# Recognition of a PaaI family thioesterase by a minibinder

The target is a PaaI family thioesterase from an unclassified Novosphingobium.

Target sequence: MQSGIGDLASGLAPADRRWERMDGCGEFADLAGPFFWTTDRVGEGEVARFGFRASQKHCNMRPMCHGGMLATFADIALARGLRMAGDVPAPIPTITLSLDFLAPAPLGAWVEARVTLSRLARSTGFISAMIDADGDPVLRASGVFRHFRNAK

Starting binder sequence: SDEEIRAKLEMFLKMSFSEVKKFAEENEEEVKNFLKMLVDAAQNTDDPTKRNILTKLVRKLIRVILLPEPEAEKAFEEFKEYAEKYLAL

A model of the two together, with the target as the first chain:
């Protein structure tokens, strides 16, 4: 098996932060990934960031990252961000995913989400992200997720 | 190795865009192995400046190979810029 040249950069996260590879996310995430995460400190809290390198396997013929791949990334980032920001355990099923596609993400771009918890309710979480590609906004995302933190 | 990377970058700096396109078409495995060498170097350095330069070299060379003109030609000019930065380290 020979990886295409266009996917060789997929494991390269930027040097601006200490990005960690997301592991243990299942076969679909392995196929769509690799994905990365890091945290920033803001005041007394932490802000989760998630990312991936848009590679040839993610792209259409132009080549620009497929909208469905951006949606996949958003779903994963929002759910994991809710786990971290809300201190809630898995599973976190998706109830709603709302996306505004603002601009294309070109081949090779670092696609990065900064996640914001809007509200943690008794059995649901409301969370959003602005997602950019090399610093240019490409996707505005929000989600409603079920959680089971209080299921006892 | 650093020595091998420097030698390849000096080779590419002497090429025109048409020459690099022909080279990549005729030497696909060599270019793929060079890209792998750059990726490995980027993943194994503790120097964020060096890692950024190596990452840009990988990204730009991939774009030279895969993008249509004139985007590929612009990517080659950018690749050469970062090659000069690497050689200055």
């Amino acid at each position: 098996m020979q990886s295409g040249i266009g996917d060789l950069a997929s494991g390269l996260a930027p040097a601006d932060r200490r990005w960690e590879r997301m592991d243990g996310c299942g076969e679909f995430a392995d196929l769509a990934g690799p994905f990365f995460w890091t945290t920033d400190r803001v005041g007394e809290g932490e802000v989760a960031r998630f990312g991936f390198r848009a590679s040839q396997k993610h792209c259409n013929m132009r080549p620009m990252c497929h909208g469905g791949m951006l949606a996949t990334f958003a779903d994963i980032a929002l759910a994991r961000g809710l786990r971290m920001a809300g201190d809630v355990p898995a599973p976190i099923p998706t109830i709603t995913l709302s996306l505004d596609f603002l601009a294309p993400a070109p081949l090779g771009a670092w696609v990065e989400a900064r996640v914001t918890l809007s509200r943690l309710a008794r059995s649901t979480g409301f969370i959003s992200a602005m997602i950019d590609a090399d610093g240019d906004p490409v996707l505005r995302a929000s989600g409603v997720f079920r959680h089971f933190r209080n299921a006892k | 190795s650093d020595e091998e990377i420097r030698a390849k970058l000096e080779m590419f700096l002497k090429m025109s865009f048409s020459e690099v396109k022909k080279f990549a078409e005729e030497n696909e495995e060599e270019v793929k192995n060079f890209l792998k060498m750059l990726v490995d170097a980027a993943q194994n350095t503790d120097d964020p400046t060096k890692r950024n330069i190596l990452t840009k070299l990988v990204r730009k060379l991939i774009r030279v190979i895969l993008l249509p003109e004139p985007e590929a030609e612009k990517a080659f000019e950018e690749f050469k810029e970062y090659a000069e930065k690497y050689l200055a380290l």

All structures and outcomes here are model-based predictions, untested by experiment.

## The fourth helix and its neighbors

The first step mutates valine 58 to glutamate in the binder's fourth helix, where the valine rests against target Ala9 and Leu12. The predicted effect on binding, judged against the starting design, is a large reduction. No reliable binding mode emerges, probably because a carboxylate is costly to bury against nonpolar side chains.

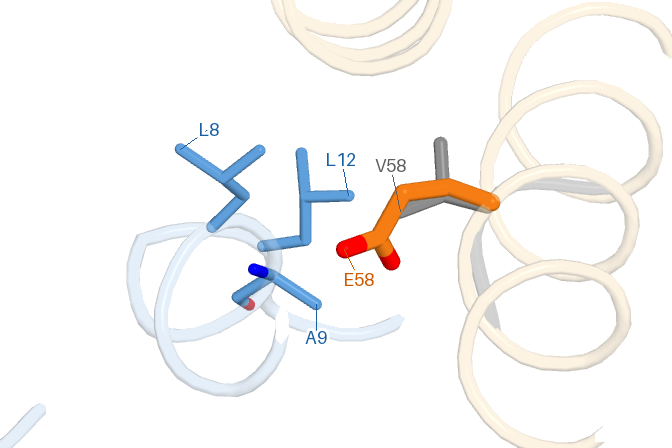
Valine 58 to glutamate, overlaid on the starting pose near target Leu8, Ala9 and Leu12, with the old side chain gray, the new orange and target residues blue. In every panel, a dashed line is a polar contact in that particular model; the text goes by what most predictions agree on, which may be fewer bonds.

The starting design remains the current lead. The next step changes asparagine 52 to glutamate, isoleucine 65 to alanine and leucine 66 to methionine. Asn52 has no stable contact, Ile65 meets target Ile5, and Leu66 meets target Gln56 and Leu107. In silico, these mutations should lower affinity sharply. Glu52 hydrogen-bonds to the backbone of target Ala15 and Met66 adds target Ile5, but Ala65 trades Ile5 for target Met1. Lost nonpolar bulk at 65 may outweigh the gains.

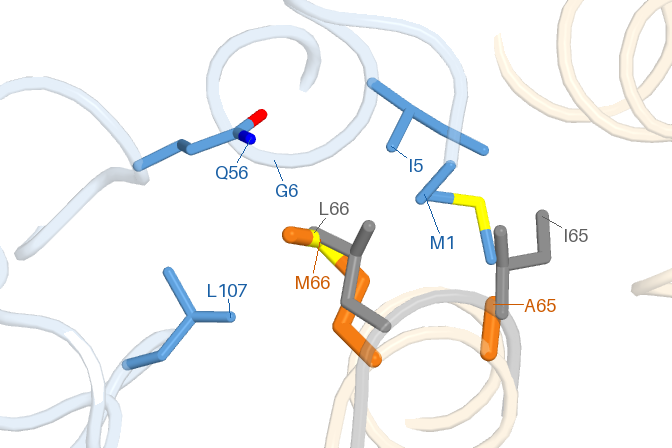
Leucine 66 to methionine and isoleucine 65 to alanine, with target Met1, Ile5, Gln56 and Leu107.

Lysine 32 to glutamate and lysine 36 to leucine, both in the third helix, come with arginine 59 to aspartate. Lys32 touches target Ile5 and hydrogen-bonds to the Ser3 backbone, while Lys36 touches target Leu8. Arg59 bonds to the backbone of target Gly108 and pairs with target Asp134, but sits near the like-charged target Arg53. Relative to the current lead, the modelled interaction is much weaker. The binder finds no dependable placement; repulsion between Asp59 and target Asp134 is one possible cause.

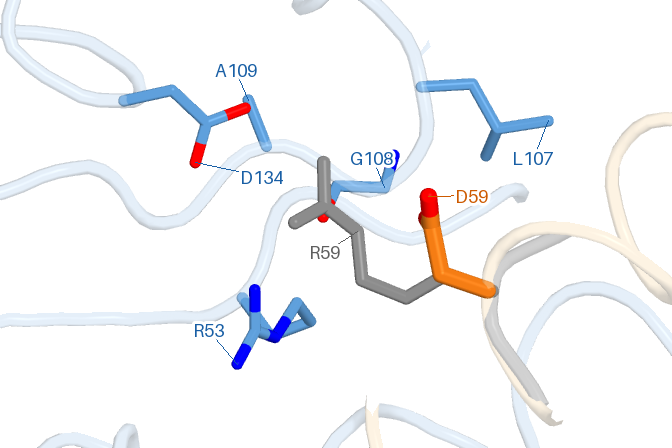
Arginine 59 to aspartate, overlaid on the lead's pose near target Arg53, Gly108 and Asp134.

Another step changes arginine 51 to phenylalanine, threonine 55 to tyrosine and valine 58 to histidine. The old residues touch target Ala15, Leu12, and Ala9 with Leu12, respectively. This variant is expected to bind far less tightly than the current lead. Its position is unresolved, and rings at 55 and 58 may crowd target Leu12.

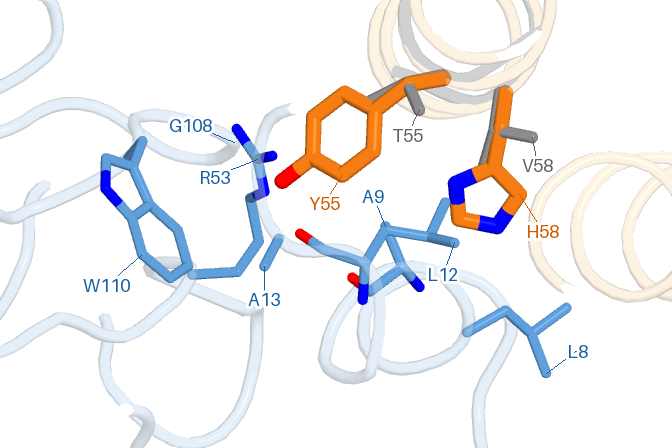
Valine 58 to histidine and threonine 55 to tyrosine, overlaid on the lead's pose near target Ala9 and Leu12.

Lysine 32 to isoleucine, arginine 59 to histidine and leucine 66 to arginine alter the contacts with target Ser3 and Ile5, Gly108 and Asp134, and Gln56 and Leu107, respectively. The computed effect on binding is a steep reduction. No trustworthy complex forms to explain it, though a charge beside target Leu107 is plausibly unwelcome.

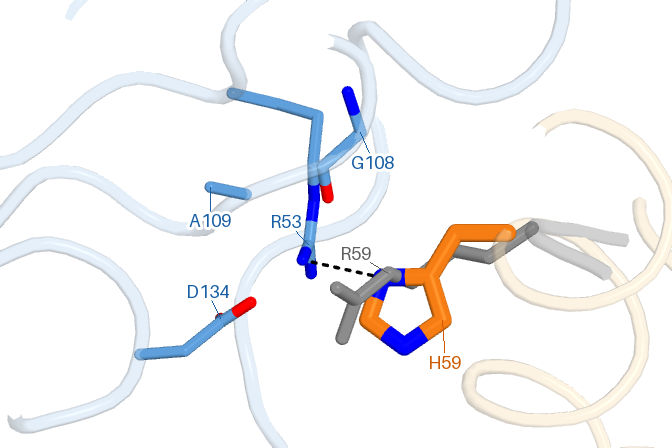
Arginine 59 to histidine, with target Arg53, Gly108 and Asp134.

Next come glutamate 29 to aspartate, arginine 59 to methionine and isoleucine 62 to leucine. Glu29 has no lasting contact, Arg59 pairs with target Asp134, and Ile62 grazes target Ile5, Gly6, Ala9 and Leu107. In silico, the combination should lower affinity. Asp29 remains unengaged, Met59 meets target Ala9, Arg53 and Gly108, and Leu62 meets target Ile5. Binder Lys32 loses Ile5 and binder Val58 loses Ala9, suggesting that the new shapes disturb neighboring contacts.

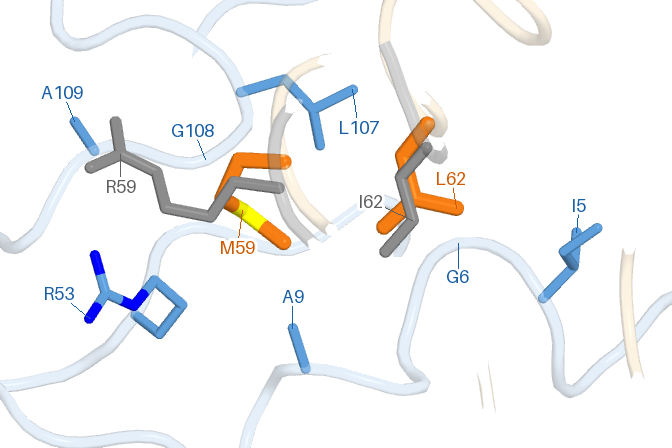
Arginine 59 to methionine and isoleucine 62 to leucine, with target Ile5, Ala9, Arg53 and Gly108.

## The edges of the interface

The following step changes lysine 36 to glutamate, asparagine 52 to glutamate and leucine 67 to methionine. Lys36 lies against target Leu8, Asn52 is unengaged, and Leu67, in the loop after the fourth helix, touches target Pro63. The predicted interaction is stronger, and this variant becomes the current lead. Glu36 retains Leu8, Glu52 brushes target Ala15, and Met67 reaches target Leu107 as well as Pro63. Methionine's longer reach may help, but the three effects cannot be separated.

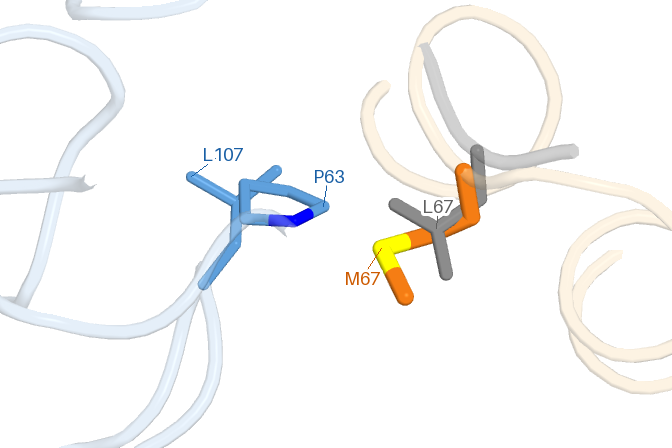
Leucine 67 to methionine, with target Pro63 and Leu107.

Glutamate 28 to aspartate, lysine 32 to phenylalanine and valine 58 to asparagine replace residues touching target Gln2, Ile5, and Ala9 with Leu12, respectively. The variant is predicted to bind much less tightly than the current lead. It has no settled orientation. A polar group at 58 is again a suspect, although the other mutations may contribute.

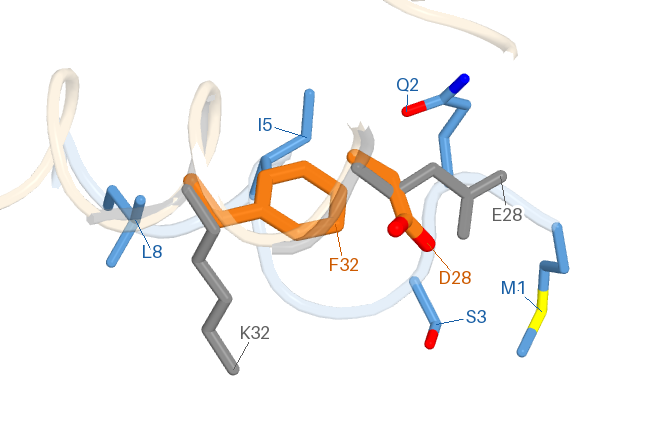
Lysine 32 to phenylalanine and glutamate 28 to aspartate, overlaid on the lead's pose near target Gln2, Ile5 and Leu8.

## Around target Arg53 and Asp134

One step changes only arginine 59 to valine. The arginine bonds to the backbone of target Gly108 and forms a salt bridge with target Asp134, while pressing against target Arg53. The predicted effect on binding is a large improvement, making this the current lead. Val59 fits against Arg53 and Gly108. Binder Arg63 takes over the salt bridge, Glu52 bonds to the backbone of target Ala15, and Leu66 gains target Ile5. Relief of charge repulsion probably helps, but the earlier replacements at 59, though never isolated, suggest that a compact, nonpolar shape matters too.

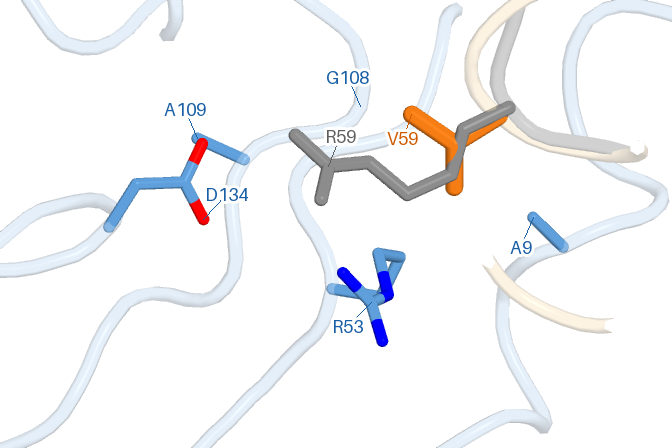
Arginine 59 to valine, with target Arg53, Gly108 and Asp134.

Arginine 63 to alanine removes the side chain that now pairs with target Asp134 and bonds to the backbone of target Leu107. In silico, this should leave affinity about the same, and the lead is retained. Ala63 makes no persistent contact. The arginine's bonds may do little more than repay the cost of shedding water.

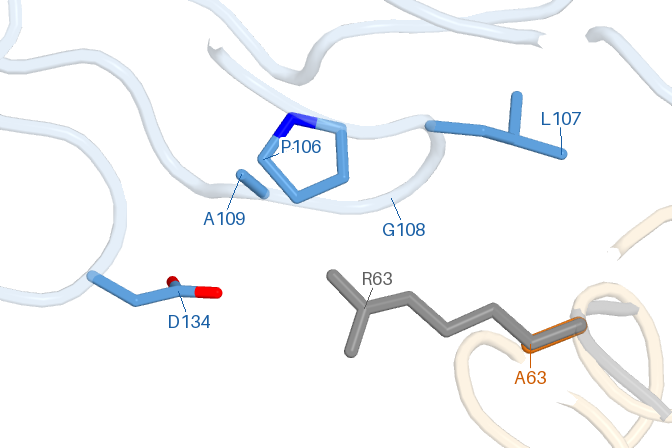
Arginine 63 to alanine, with target Leu107 and Asp134.

## The flanking polar residues

Lysine 32 to leucine, arginine 51 to leucine and arginine 63 to valine come together. Lys32 touches target Ile5, Arg51 touches target Ala15 and bonds to the Ala13 backbone, and Arg63 holds target Leu107 and Asp134. The modelled interaction is far weaker than the current lead's. Leu32 meets target Met1 and Ile5, Leu51 keeps only Ala15, and Val63 disengages. Binder Glu28 and Glu52 lose their hydrogen bonds to the target and Gln43 leaves target Leu12, so accumulated losses may be responsible.

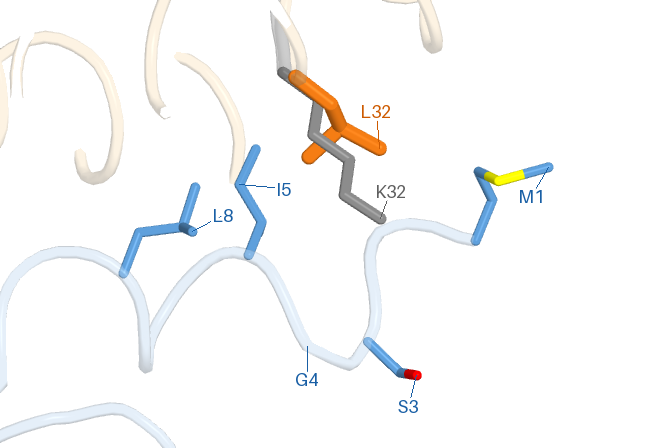
Lysine 32 to leucine, with target Met1, Ser3 and Ile5.

Glutamine 43 to phenylalanine alters a third-helix residue lying against target Leu12. The variant is expected to bind about as well as the current lead, which stays. Phe43 covers target Gly11 and Leu12, but binder Glu28 lets go of target Gln2, perhaps cancelling any gain.

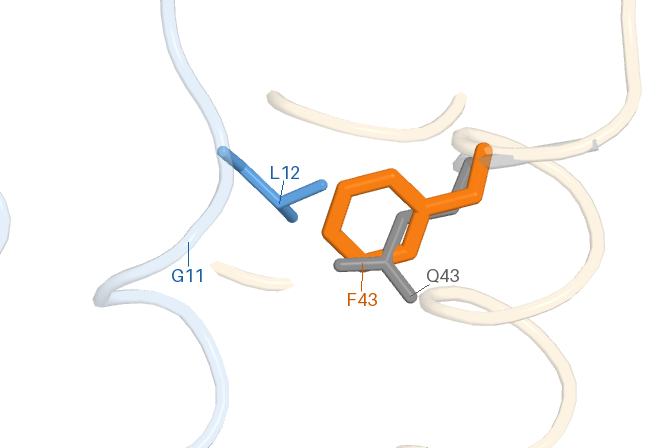
Glutamine 43 to phenylalanine, with target Gly11 and Leu12.

The next step combines glutamine 43 to serine, arginine 51 to tyrosine and arginine 63 to tyrosine. These residues engage target Leu12, Ala13 with Ala15, and Leu107 with Asp134, respectively. The computed effect is a major reduction in binding. Ser43 loses contact. Both tyrosines keep the hydrogen bonds to the target backbone, with Tyr51 adding target Leu12 and Tyr63 lying against target Leu107 and Gly108 without the salt bridge. The contacts do not explain so large a drop.

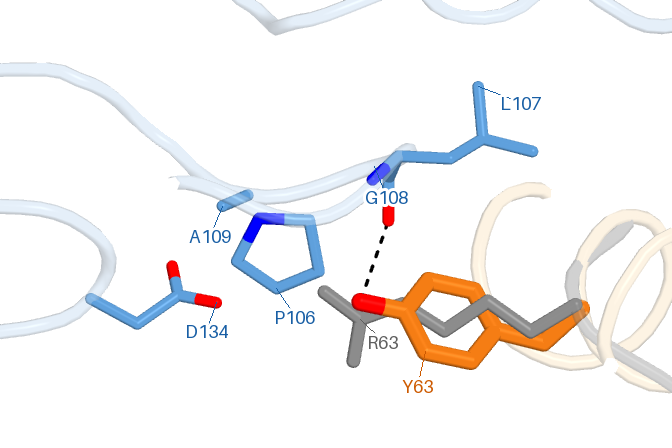
Arginine 63 to tyrosine, with target Leu107, Gly108 and Asp134.

Alanine 24 to valine, in the second helix, accompanies glutamate 36 to lysine and arginine 51 to methionine. Ala24 skims target Gln2, Glu36 touches target Leu8, and Arg51 engages target Ala13 and Ala15. In silico, affinity should be essentially unchanged, so the lead stands. Val24 is unengaged, Lys36 keeps Leu8, and Met51 keeps Ala15 without the hydrogen bond. Binder Lys32 regains target Ser3, while Glu28 loses its bond to Gln2 and Leu66 leaves target Ile5. Neither the charge at 36 nor that at 51 appears essential.

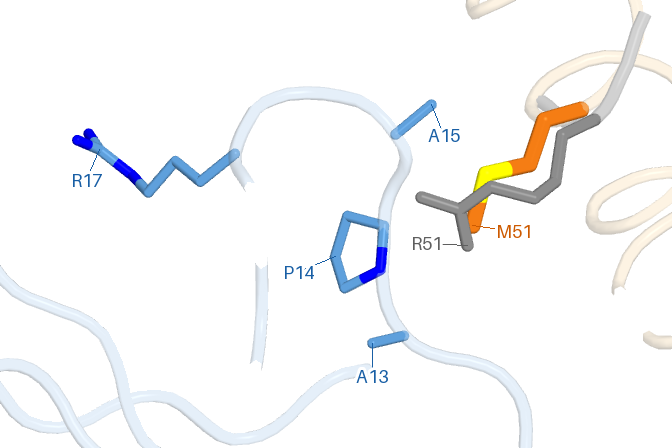
Arginine 51 to methionine, with target Ala13, Pro14 and Ala15.

Lysine 32 to isoleucine, arginine 51 to tryptophan and arginine 63 to tryptophan again alter the partners of target Ile5, Ala13 with Ala15, and Leu107 with Asp134. The predicted interaction is much weaker. Ile32 keeps Ile5, and the tryptophans preserve the backbone bonds while adding target Leu12 and Pro106, respectively. The salt bridge disappears, binder Val59 loses target Arg53, and Met67 loses target Leu107. The large rings may displace these useful contacts.

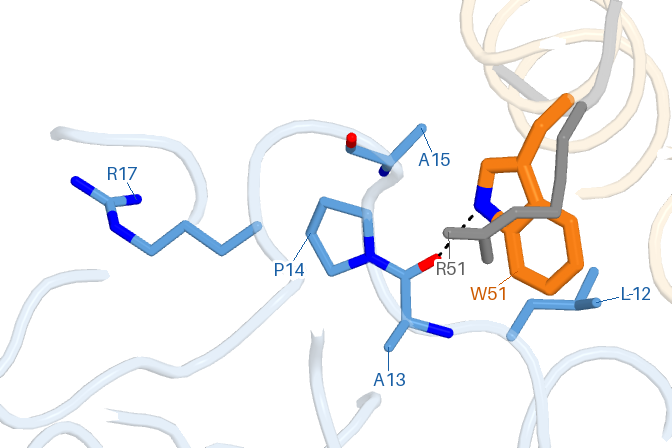
Arginine 51 to tryptophan, with target Leu12, Ala13 and Ala15.

## The target's amino-terminal segment and nearby loops

Arginine 51 to tryptophan now joins isoleucine 65 to tyrosine and leucine 66 to methionine. Arg51 engages target Ala13 and Ala15, Ile65 touches target Gln2 and Ile5, and Leu66 touches target Ile5 and Leu107. The variant is predicted to bind less tightly than the current lead. Trp51 preserves its contacts and Met66 adds target Gly6 and Gln56, but Tyr65 loses Gln2, as does the hydrogen bond from binder Glu28. The original branched side chains may fit better around target Ile5.

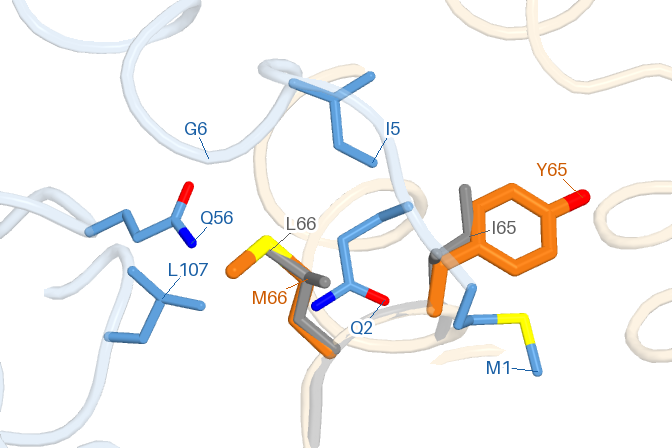
Leucine 66 to methionine and isoleucine 65 to tyrosine, with target Gln2, Ile5, Gln56 and Leu107.

Valine 31 to threonine, lysine 32 to phenylalanine and valine 58 to glutamine replace a glancing contact with target Gln2 and firmer ones with target Ile5, Ala9 and Leu12. The predicted effect on binding is a severe reduction. The binder relocates: Phe32 meets target Ser118, Arg119 and Phe126, Gln58 hydrogen-bonds to target Thr96, and Thr31 has no regular partner. A polar residue at 58 again seems ill suited to the original site.

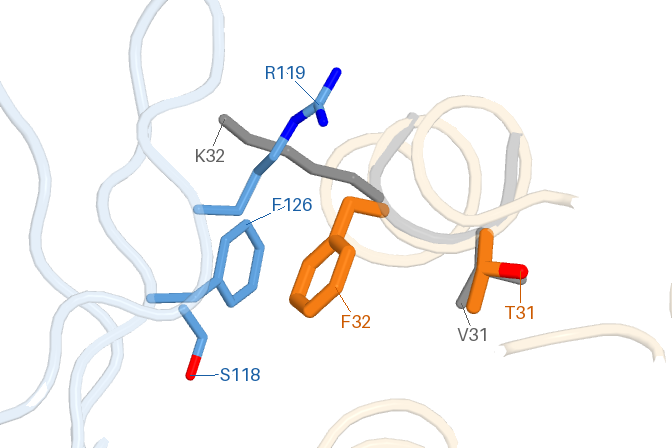
Lysine 32 to phenylalanine and valine 31 to threonine, with the lead superposed on the variant's pose near target Ser118, Arg119 and Phe126.

Glutamate 52 to arginine, valine 59 to tyrosine and proline 68 to isoleucine form another step. Glu52 bonds to the backbone of target Ala15, Val59 touches target Arg53 and Gly108, and Pro68 lightly brushes target Arg62 and Pro63. In silico, these mutations should greatly lower affinity. No convincing arrangement results. Tyrosine may be too large for position 59, though the other changes could share the blame.

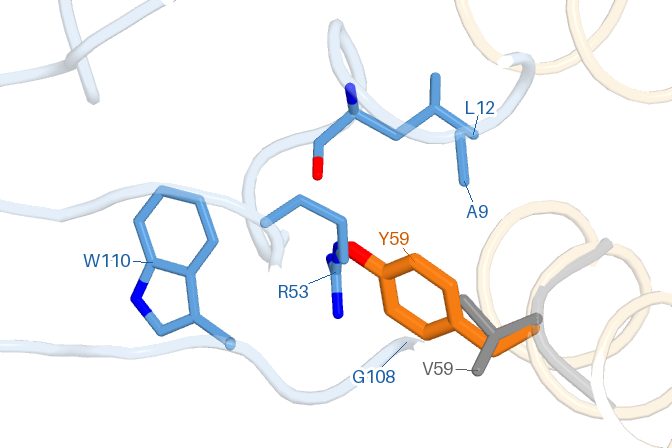
Valine 59 to tyrosine, overlaid on the lead's pose near target Ala9, Arg53 and Gly108.

## What the target favors

The best design carries lysine 36 to glutamate, asparagine 52 to glutamate, arginine 59 to valine and leucine 67 to methionine. It is predicted to bind far better than the starting design, through a confidently modelled interface.

Final binder sequence: SDEEIRAKLEMFLKMSFSEVKKFAEENEEEVKNFLEMLVDAAQNTDDPTKREILTKLVVKLIRVILMPEPEAEKAFEEFKEYAEKYLAL

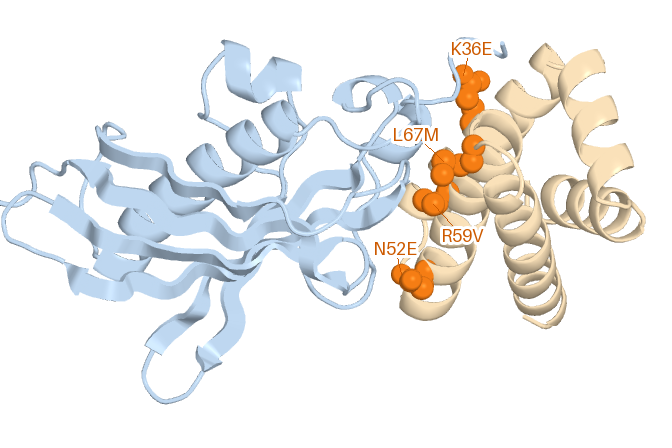
The final complex, with the target pale blue, the binder pale orange and side chains that differ from the start as orange spheres.

The predictions favor a largely nonpolar face against target Ile5, Leu8, Ala9 and Leu12, supplied by binder Leu35, Val39, Thr55, Val58, Ile65 and Leu66. The clearest preferences are for small, nonpolar side chains at binder positions 58 and 59, the latter facing target Arg53 and Gly108. Met67 extends the face to target Pro63 and Leu107, while Glu52 bonds to the target backbone at Ala15.

At the binder's margins, the models tolerate either charge at 36, phenylalanine at 43, methionine at 51 and alanine at 63. They argue against polar residues at 58 and arginine at 59. More tentatively, since these mutations come only in combinations, they disfavor rings at 51, 55, 59 and 63 and any replacement of Lys32, Ile65 or Leu66. On this target, a close fit appears to count for more than added bulk or a salt bridge.